Designing a nanobody against a nif11-like leader peptide

How does a binder cover oily side chains without stranding the polar groups among them? That is the problem at this largely helical site on a ribosomally synthesized peptide with a nif11-like leader, from Sphingomonadaceae. All structures and binding outcomes here are computer predictions, not measurements.

Target sequence: MEDRKHIHDFVHRLWQSPELRARFEADAGAVLAEQGFAEAECALLLDGEFPALGELGMHPLAQMVYSLARNPQIADQISFGDYLEDLE

Starting nanobody: QVQLQESGGGLVQAGGSLRLSCAASGSIISRGFNGWYRQAPGKQRELVAAIMPDGFTLYANSVKGRFTISRDNAANTVYLQMNSLKPEDTAVYYCNVLYPRGGGRYEMYWGQGTQVTVSS

Predicted structure:
């Protein structure tokens, strides 16, 4: 399994689930720990700025989707179509 | 306090071109993730194009090769050049800025939208 696939799968789940987005907004650290990310990975995801996300090897689309997902009110209004299916 | 204002929309025949502008009233373009979204009636707002602070660009598959996003940091303005327009490009186009606030938090700015109508 490629390192970034686990991260991209999490971003996909975060986008697909309003409940997960709400939990992530409430306690991002707890959610990341549940997903099995290593401590260094959690620190970069919690930092959340584009340089940190790039250090994780995230595709630029995944970086944007992750950032938008942290604003759950807007997520239901936006469609990425088939974009996320191209992440590997 | 900071506002985004889109301009450049209008009515155009299929095959034509338009250039959208998004001017910011404050200095938020250079360090932000800048995007253009569009919303057709009865549909969700969808990403069309985006440019990251490092200059990397993203495009929806439906617009690749036809649209170009760019920015002018000195002018606090983001552009969307739209060529070879099709009737299915008809929508209200919104610019968006995700501006970092630190700590993994972002402030989100939206413009009021500009209508693009492409007639066949």
């Amino acid at each position: 399994m490629e390192d970034r696939k686990h991260i991209h799968d999490f971003v996909h789940r975060l986008w697909q689930s309003p409940e997960l987005r709400a939990r992530f907004e409430a306690d991002a650290g707890a959610v990341l720990a549940e997903q099995g990310f290593a401590e260094a990975e959690c620190a970069l995801l919690l930092d959340g700025e584009f340089p940190a996300l790039g250090e994780l090897g995230m595709h630029p689309l995944a970086q944007m989707v992750y950032s938008l997902a942290r604003n759950p009110q807007i997520a239901d209004q936006i469609s990425f179509g088939d974009y996320l299916e191209d992440l590997e | 306090q900071v506002q985004l204002q889109e301009s450049g929309g209008g009515l155009v025949q299929a095959g034509g071109s338009l250039r959208l502008s998004c001017a910011a009233s404050g200095s938020i373009i250079s360090r932000g993730f800048n995007g253009w979204y569009r919303q057709a009636p009865g549909k969700q707002r969808e990403l069309v194009a985006a440019i990251m602070p490092d200059g990397f660009t993203l495009y929806a598959n439906s617009v690749k090769g036809r649209f170009t996003i760019s920015r002018d940091n000195a002018a606090n303005t983001v552009y969307l050049q739209m060529n070879s327009l099709k009737p299915e490009d008809t929508a209200v186009y919104y610019c968006n800025v995700l501006y970092p606030r630190g700590g993994g938090r972002y402030e989100m700015y939206w413009g009021q939208g500009t209508q693009v109508t492409v007639s066949s």

Numbering is sequential along each chain, not by an antibody scheme. The nanobody meets the target with its framework and all three CDR loops.

1. Were the binder to take on Y59G, L98R and G104D, the predicted result would be a loss of binding. Originally, its Tyr59 (CDR2) and Gly104 (CDR3) use their backbones to hydrogen-bond with target Tyr83 and Asp47, while Leu98 (CDR3) rests against target Leu68. The variant cannot be placed reliably. Putting charges beside a leucine and an aspartate may hurt, but no change is tested alone.

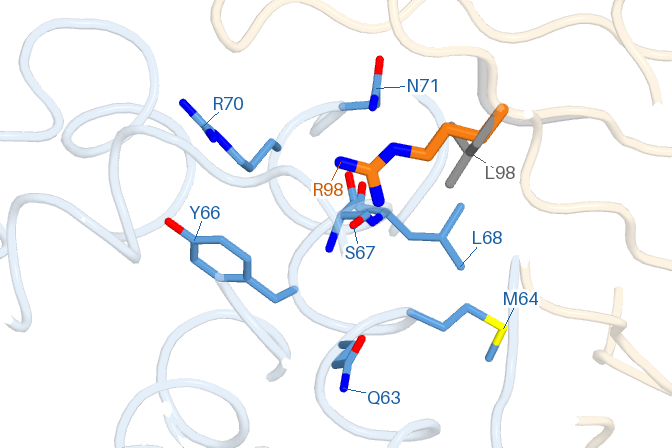
L98R laid onto the earlier pose near target Ser67 and Leu68, with the old side chain gray, the new one orange and target residues blue. Throughout, dashed lines are the polar contacts of just the one model drawn; some don't hold up in repeat predictions, and the text doesn't count them.

2. Relative to the best design so far, still the starting one, Y106F makes an equivalent predicted binder. This CDR3 ring stays against target Phe50 and Ser67 but loses its hydrogen bond to the Gly48 backbone. The hydroxyl appears dispensable, and the change is not kept.

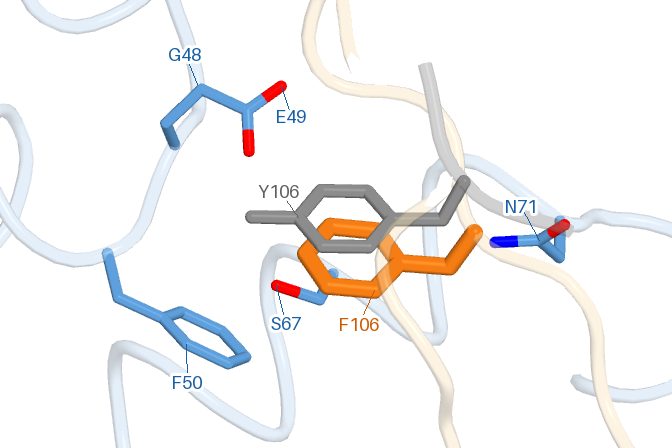
Y106F with target Gly48, Phe50 and Ser67.

3. Computed affinity following Y106H is essentially unchanged. Histidine likewise touches target Phe50 and Ser67 without the Gly48 bond, and binder Gly102 gains a backbone hydrogen bond to target Glu49. Rings of differing polarity seem to serve equally, so Tyr106 stays.

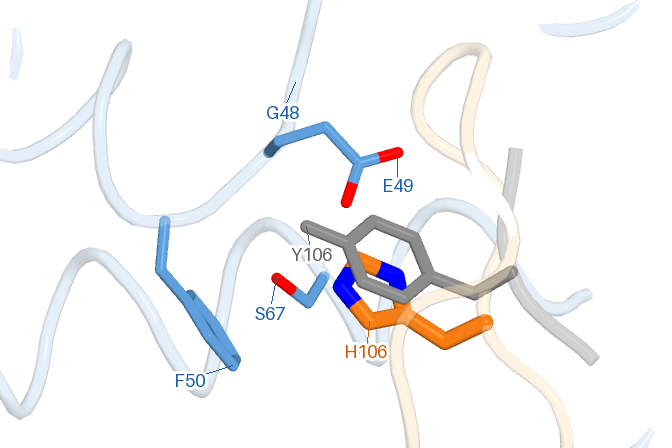
Y106H with target Gly48, Phe50 and Ser67.

4. With F33W applied in CDR1, predicted binding is maintained. The larger ring retains target Phe50 and Met64 and also reaches Pro60, and binder Gly102 again bonds to target Glu49. Extra contact brings no evident benefit, so Phe33 remains.

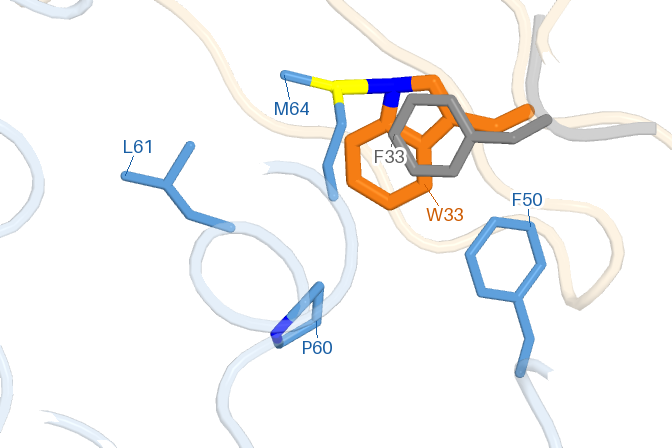
F33W with target Phe50, Pro60 and Met64.

5. Adopting G102D in CDR3 would be expected to weaken binding. The glycine only grazes target Glu49, and the aspartate variant has no dependable placement. Repulsion between carboxylates is a plausible cause, as is lost loop flexibility. The starting design stands.

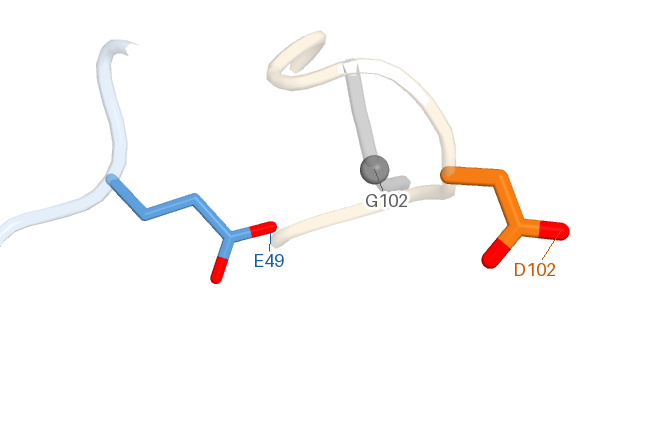
G102D laid onto the earlier pose beside target Glu49.

6. Relative to the best design so far, M52R, L58F and M108Q make a better predicted binder. In CDR2, Met52 lies against target Phe50 and Pro60; arginine keeps Phe50, reaches Met64 and hydrogen-bonds to Gln63. Its long stem and polar tip plausibly suit this mixed surface. Nearby, Phe58 keeps target Leu61 and trades Pro60 for Met64, while Gln108 in CDR3 preserves the contact with target Ile74. Credit cannot be divided, and all three are carried forward.

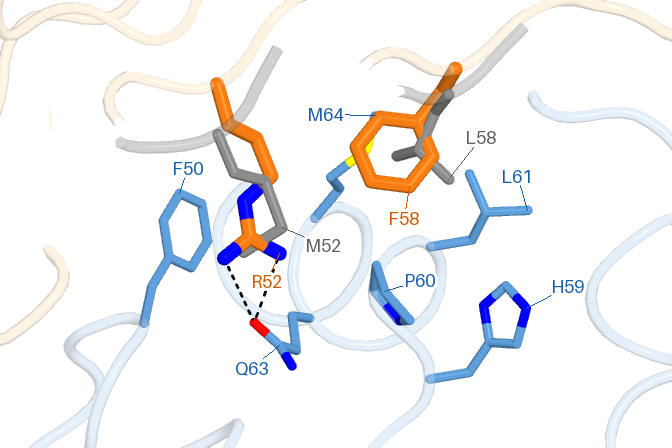
M52R and L58F with target Phe50, Pro60, Leu61, Gln63 and Met64.

7. Modelled affinity following R52Y, G104N and Y106T is about the same. Tyr52 touches target Pro60 in place of Phe50, Gln63 and Met64. Asn104 bonds to the target's Phe24 backbone instead of Glu49 and Asn71, and Thr106 adds a bond to its Ser67 backbone. The whole pose shifts, so gains may offset losses. None is kept.

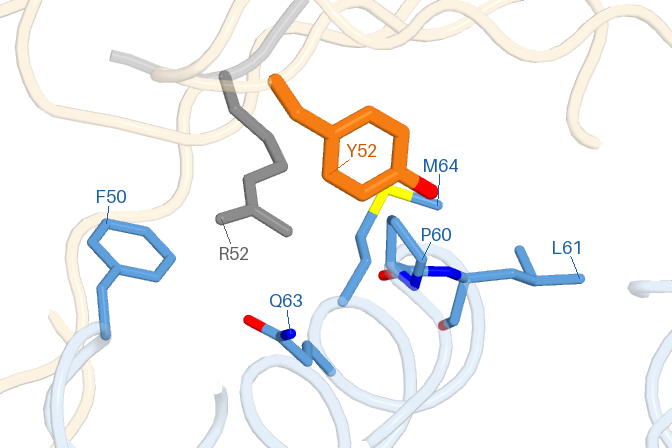
R52Y with target Phe50, Pro60, Gln63 and Met64.

8. With F58V applied, binding is predicted to hold steady. Valine retains target Leu61 and Met64 and, along with binder Leu47 and Ala60, now meets target Tyr83. A large ring seems unnecessary here, though Phe58 stays in the best design so far.

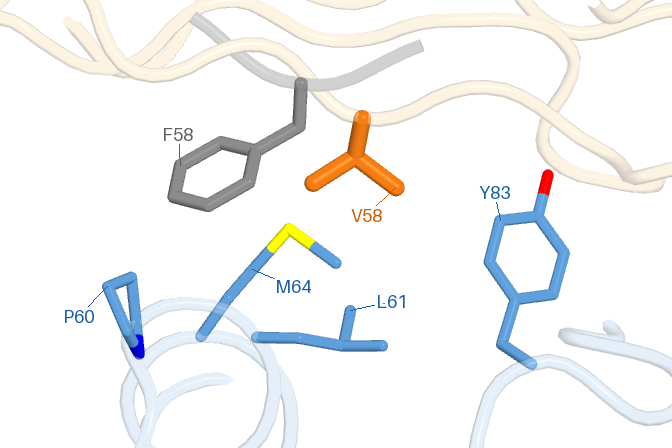
F58V with target Leu61, Met64 and Tyr83.

9. Were the binder to take on P53R, F58R and G104F, predicted binding would fall sharply. Beforehand, Pro53 (CDR2) touches target Phe50, Phe58 covers Leu61 and Met64, and the Gly104 backbone bonds to Glu49 and Asn71. No trustworthy complex emerges afterward. Charges on hydrophobic surface or bulk in the loop could be responsible, and all three changes are dropped.

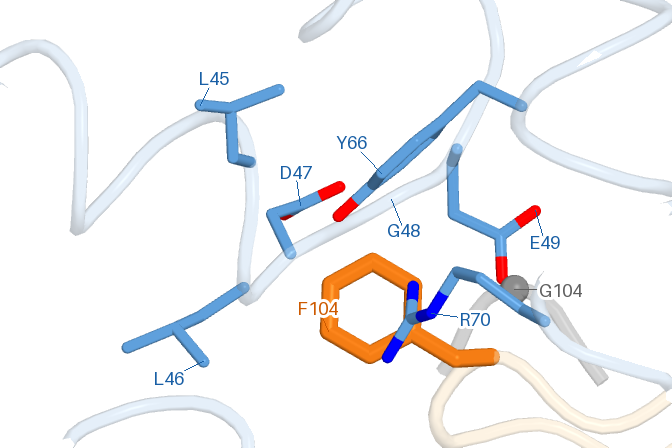
G104F laid onto the earlier pose near target Asp47, Glu49 and Arg70.

10. Compared with the best design so far, L98N makes a better binder in the prediction. Leucine contacts target Leu68 and Ile74, whereas asparagine merely brushes Leu68. Meanwhile, binder Phe33 gains target Phe50 and Ser67, and binder Ala50 meets target Met64. Asparagine's own contacts do not explain the improvement; perhaps it lets its neighbours settle closer. The change is carried forward.

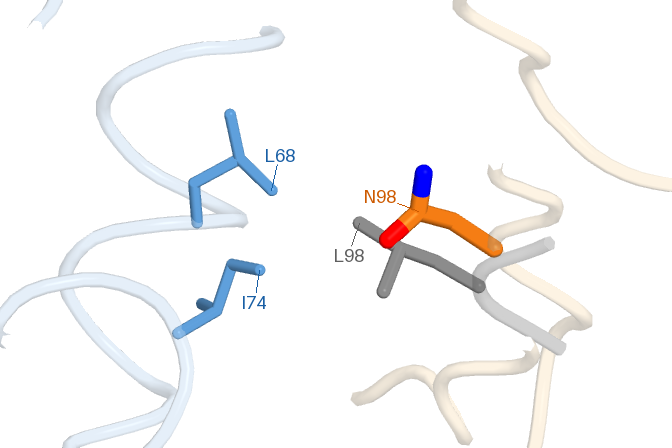
L98N with target Leu68 and Ile74.

11. Predicted affinity following F58H is higher. The ring keeps target Leu61 and exchanges Tyr83 for Phe80. In the framework, Gln44 gains a hydrogen bond to the target's Ile78 backbone and Lys64 forms a salt bridge with target Asp86, although Asn61 loses its bond to target Tyr83. A compact, polar ring may help the framework seat itself. His58 is kept.

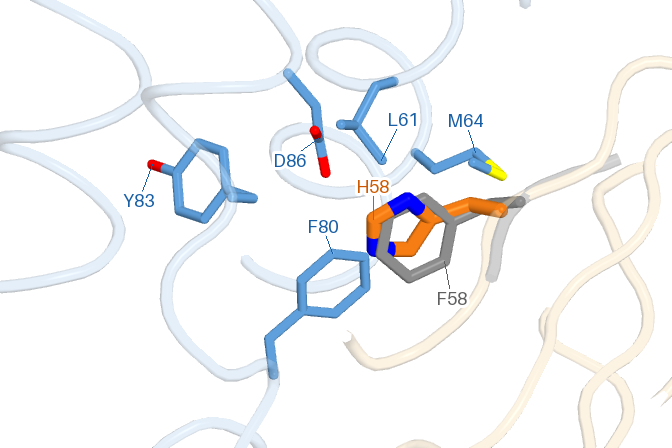
F58H with target Leu61, Phe80, Tyr83 and Asp86.

12. With F56Y, G104N and R105H applied, modelled binding is reduced. In CDR2, Tyr56 covers target His59, Pro60, Leu61 and Met64, just as phenylalanine does. Asn104 still bonds to target Arg70, but His105 in CDR3 gives up arginine's salt bridge with target Glu25 and finds no lasting partner. Binder Gln108 also loses its bond to target Asn71. The missing bridge is a likely but unproven cause, and the changes are discarded.

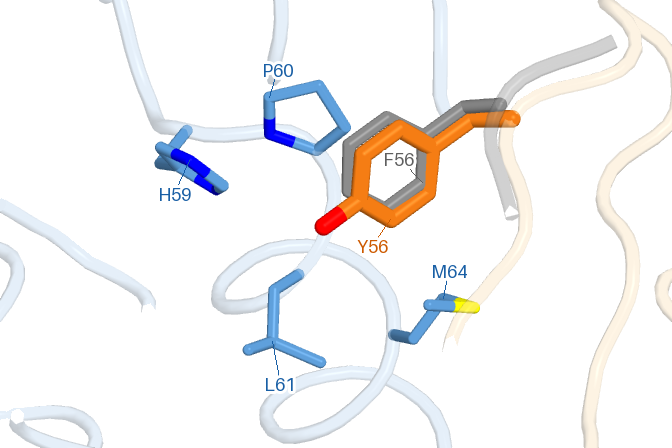
F56Y with target His59, Pro60, Leu61 and Met64.

13. Taking on F56I would bring a large predicted loss of binding. Isoleucine holds only target Pro60, letting go of His59, Leu61 and Met64, and binder Gln44 loses target Ile78. Both side chains are hydrophobic, so shape probably matters: a flat ring spans a patch that a branched chain cannot. Phe56 stays.

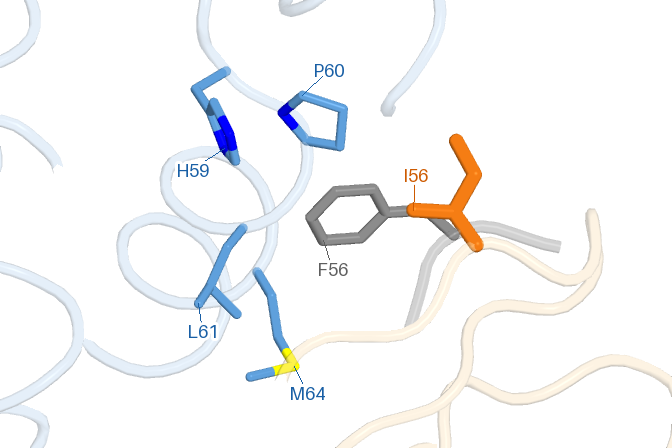
F56I with target His59, Pro60, Leu61 and Met64.

14. Against the best design so far, R31W, G32D and F56Y make a far poorer predicted binder. In CDR1, Trp31 forfeits arginine's salt bridge with target Glu49, and Asp32 presses a carboxylate against target Phe50, which glycine hardly reaches. Tyr56 again preserves the ring's contacts. The CDR1 changes look costly, but tyrosine appears in both this design and design 12 and cannot be cleared. None is retained.

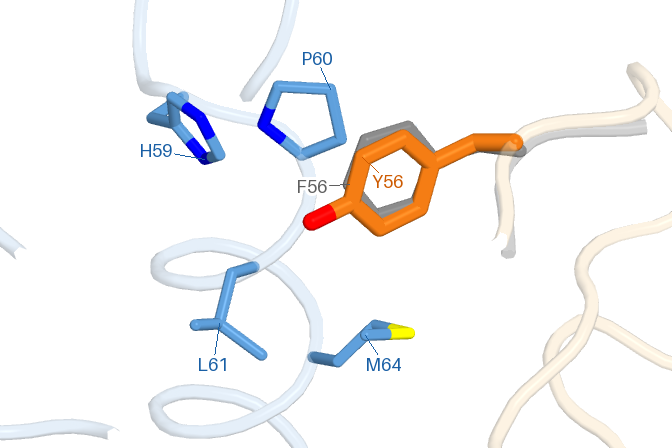
F56Y with target His59, Pro60, Leu61 and Met64.

15. Computed affinity following R52T is much lower. By now, arginine lies across target Phe50, Pro60 and Met64, hydrogen-bonding to Gln63 and the Pro60 backbone. Threonine only touches Pro60, and the bridge from binder Lys64 to target Asp86 disappears. Lost reach and bonding probably matter, though the bulkier tyrosine is tolerated alongside other changes in the shifted pose of design 7. Arg52 stays.

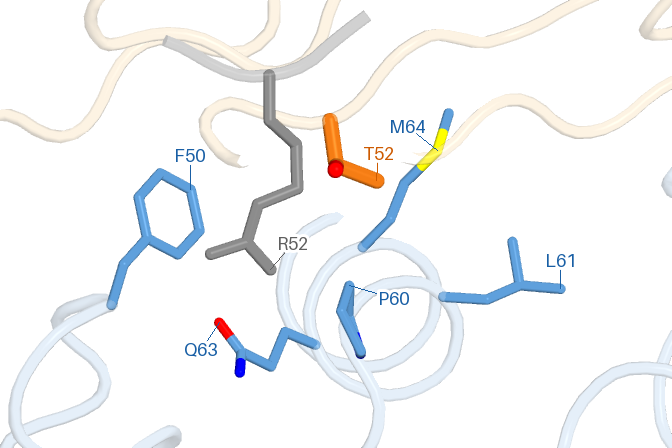
R52T with target Phe50, Pro60, Gln63 and Met64.

16. With F33K, N98Q and P100Q applied, predicted binding is greatly reduced. Beforehand, Phe33 covers target Phe50, Met64 and Leu68, Asn98 has come to hydrogen-bond with Ser67, and Pro100 in CDR3 rests against Glu49. The variant yields no credible arrangement. Lysine on that oily patch is a natural suspect, but the effects cannot be separated, and all three are rejected.

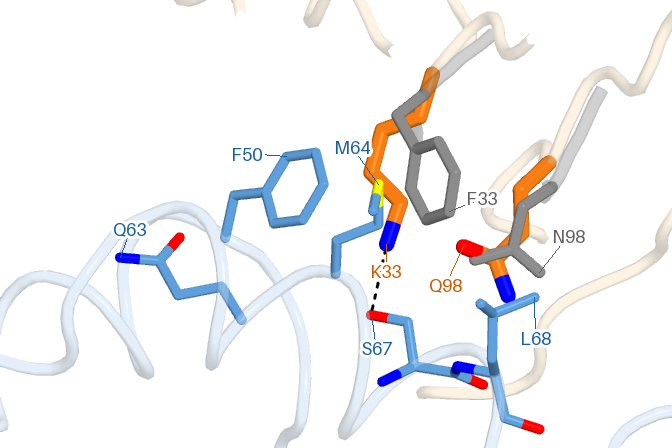
F33K and N98Q with target Phe50, Met64, Ser67 and Leu68.

The best design overall is design 11, carrying M52R, L58H, L98N and M108Q. It is predicted to bind far better than the starting nanobody, with a confidently modelled interface.

Final sequence: QVQLQESGGGLVQAGGSLRLSCAASGSIISRGFNGWYRQAPGKQRELVAAIRPDGFTHYANSVKGRFTISRDNAANTVYLQMNSLKPEDTAVYYCNVNYPRGGGRYEQYWGQGTQVTVSS

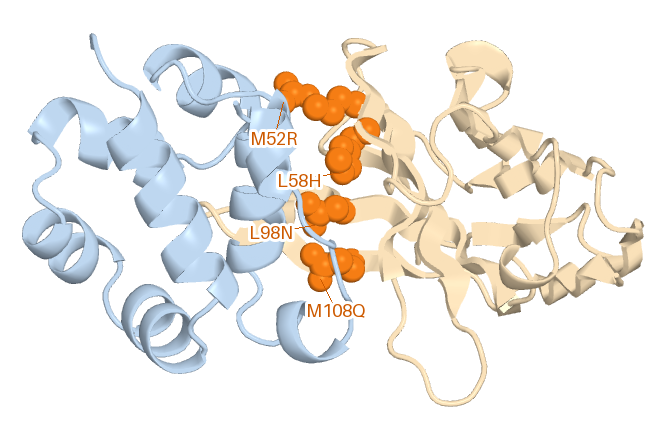
The final complex, with the target pale blue, the binder pale orange and side chains that differ from the start as orange spheres.

What does this target want? The predictions favor aromatic rings at binder positions 33 and 56, covering the patch formed by target Phe50, Pro60, Leu61, Met64 and Leu68. They favor a long arginine at 52 that reaches target Gln63, histidine over phenylalanine at 58, and asparagine over leucine at 98. Position 106 accepts several rings.

Around this center, the favored design pairs binder Arg31, Lys64 and Arg105 with target Glu49, Asp86 and Glu25, respectively. Its framework residues Tyr37, Gln44, Arg45, Leu47 and Trp110 hold the target's loop from Ile78 to Phe80. These framework contacts are not probed directly.

The predictions argue against threonine at binder position 52, isoleucine at 56 and aspartate at 102. Less certainly, because the evidence comes from combined changes, they discourage removing the salt-bridging arginines or placing new charges on the hydrophobic patch without a polar partner in reach.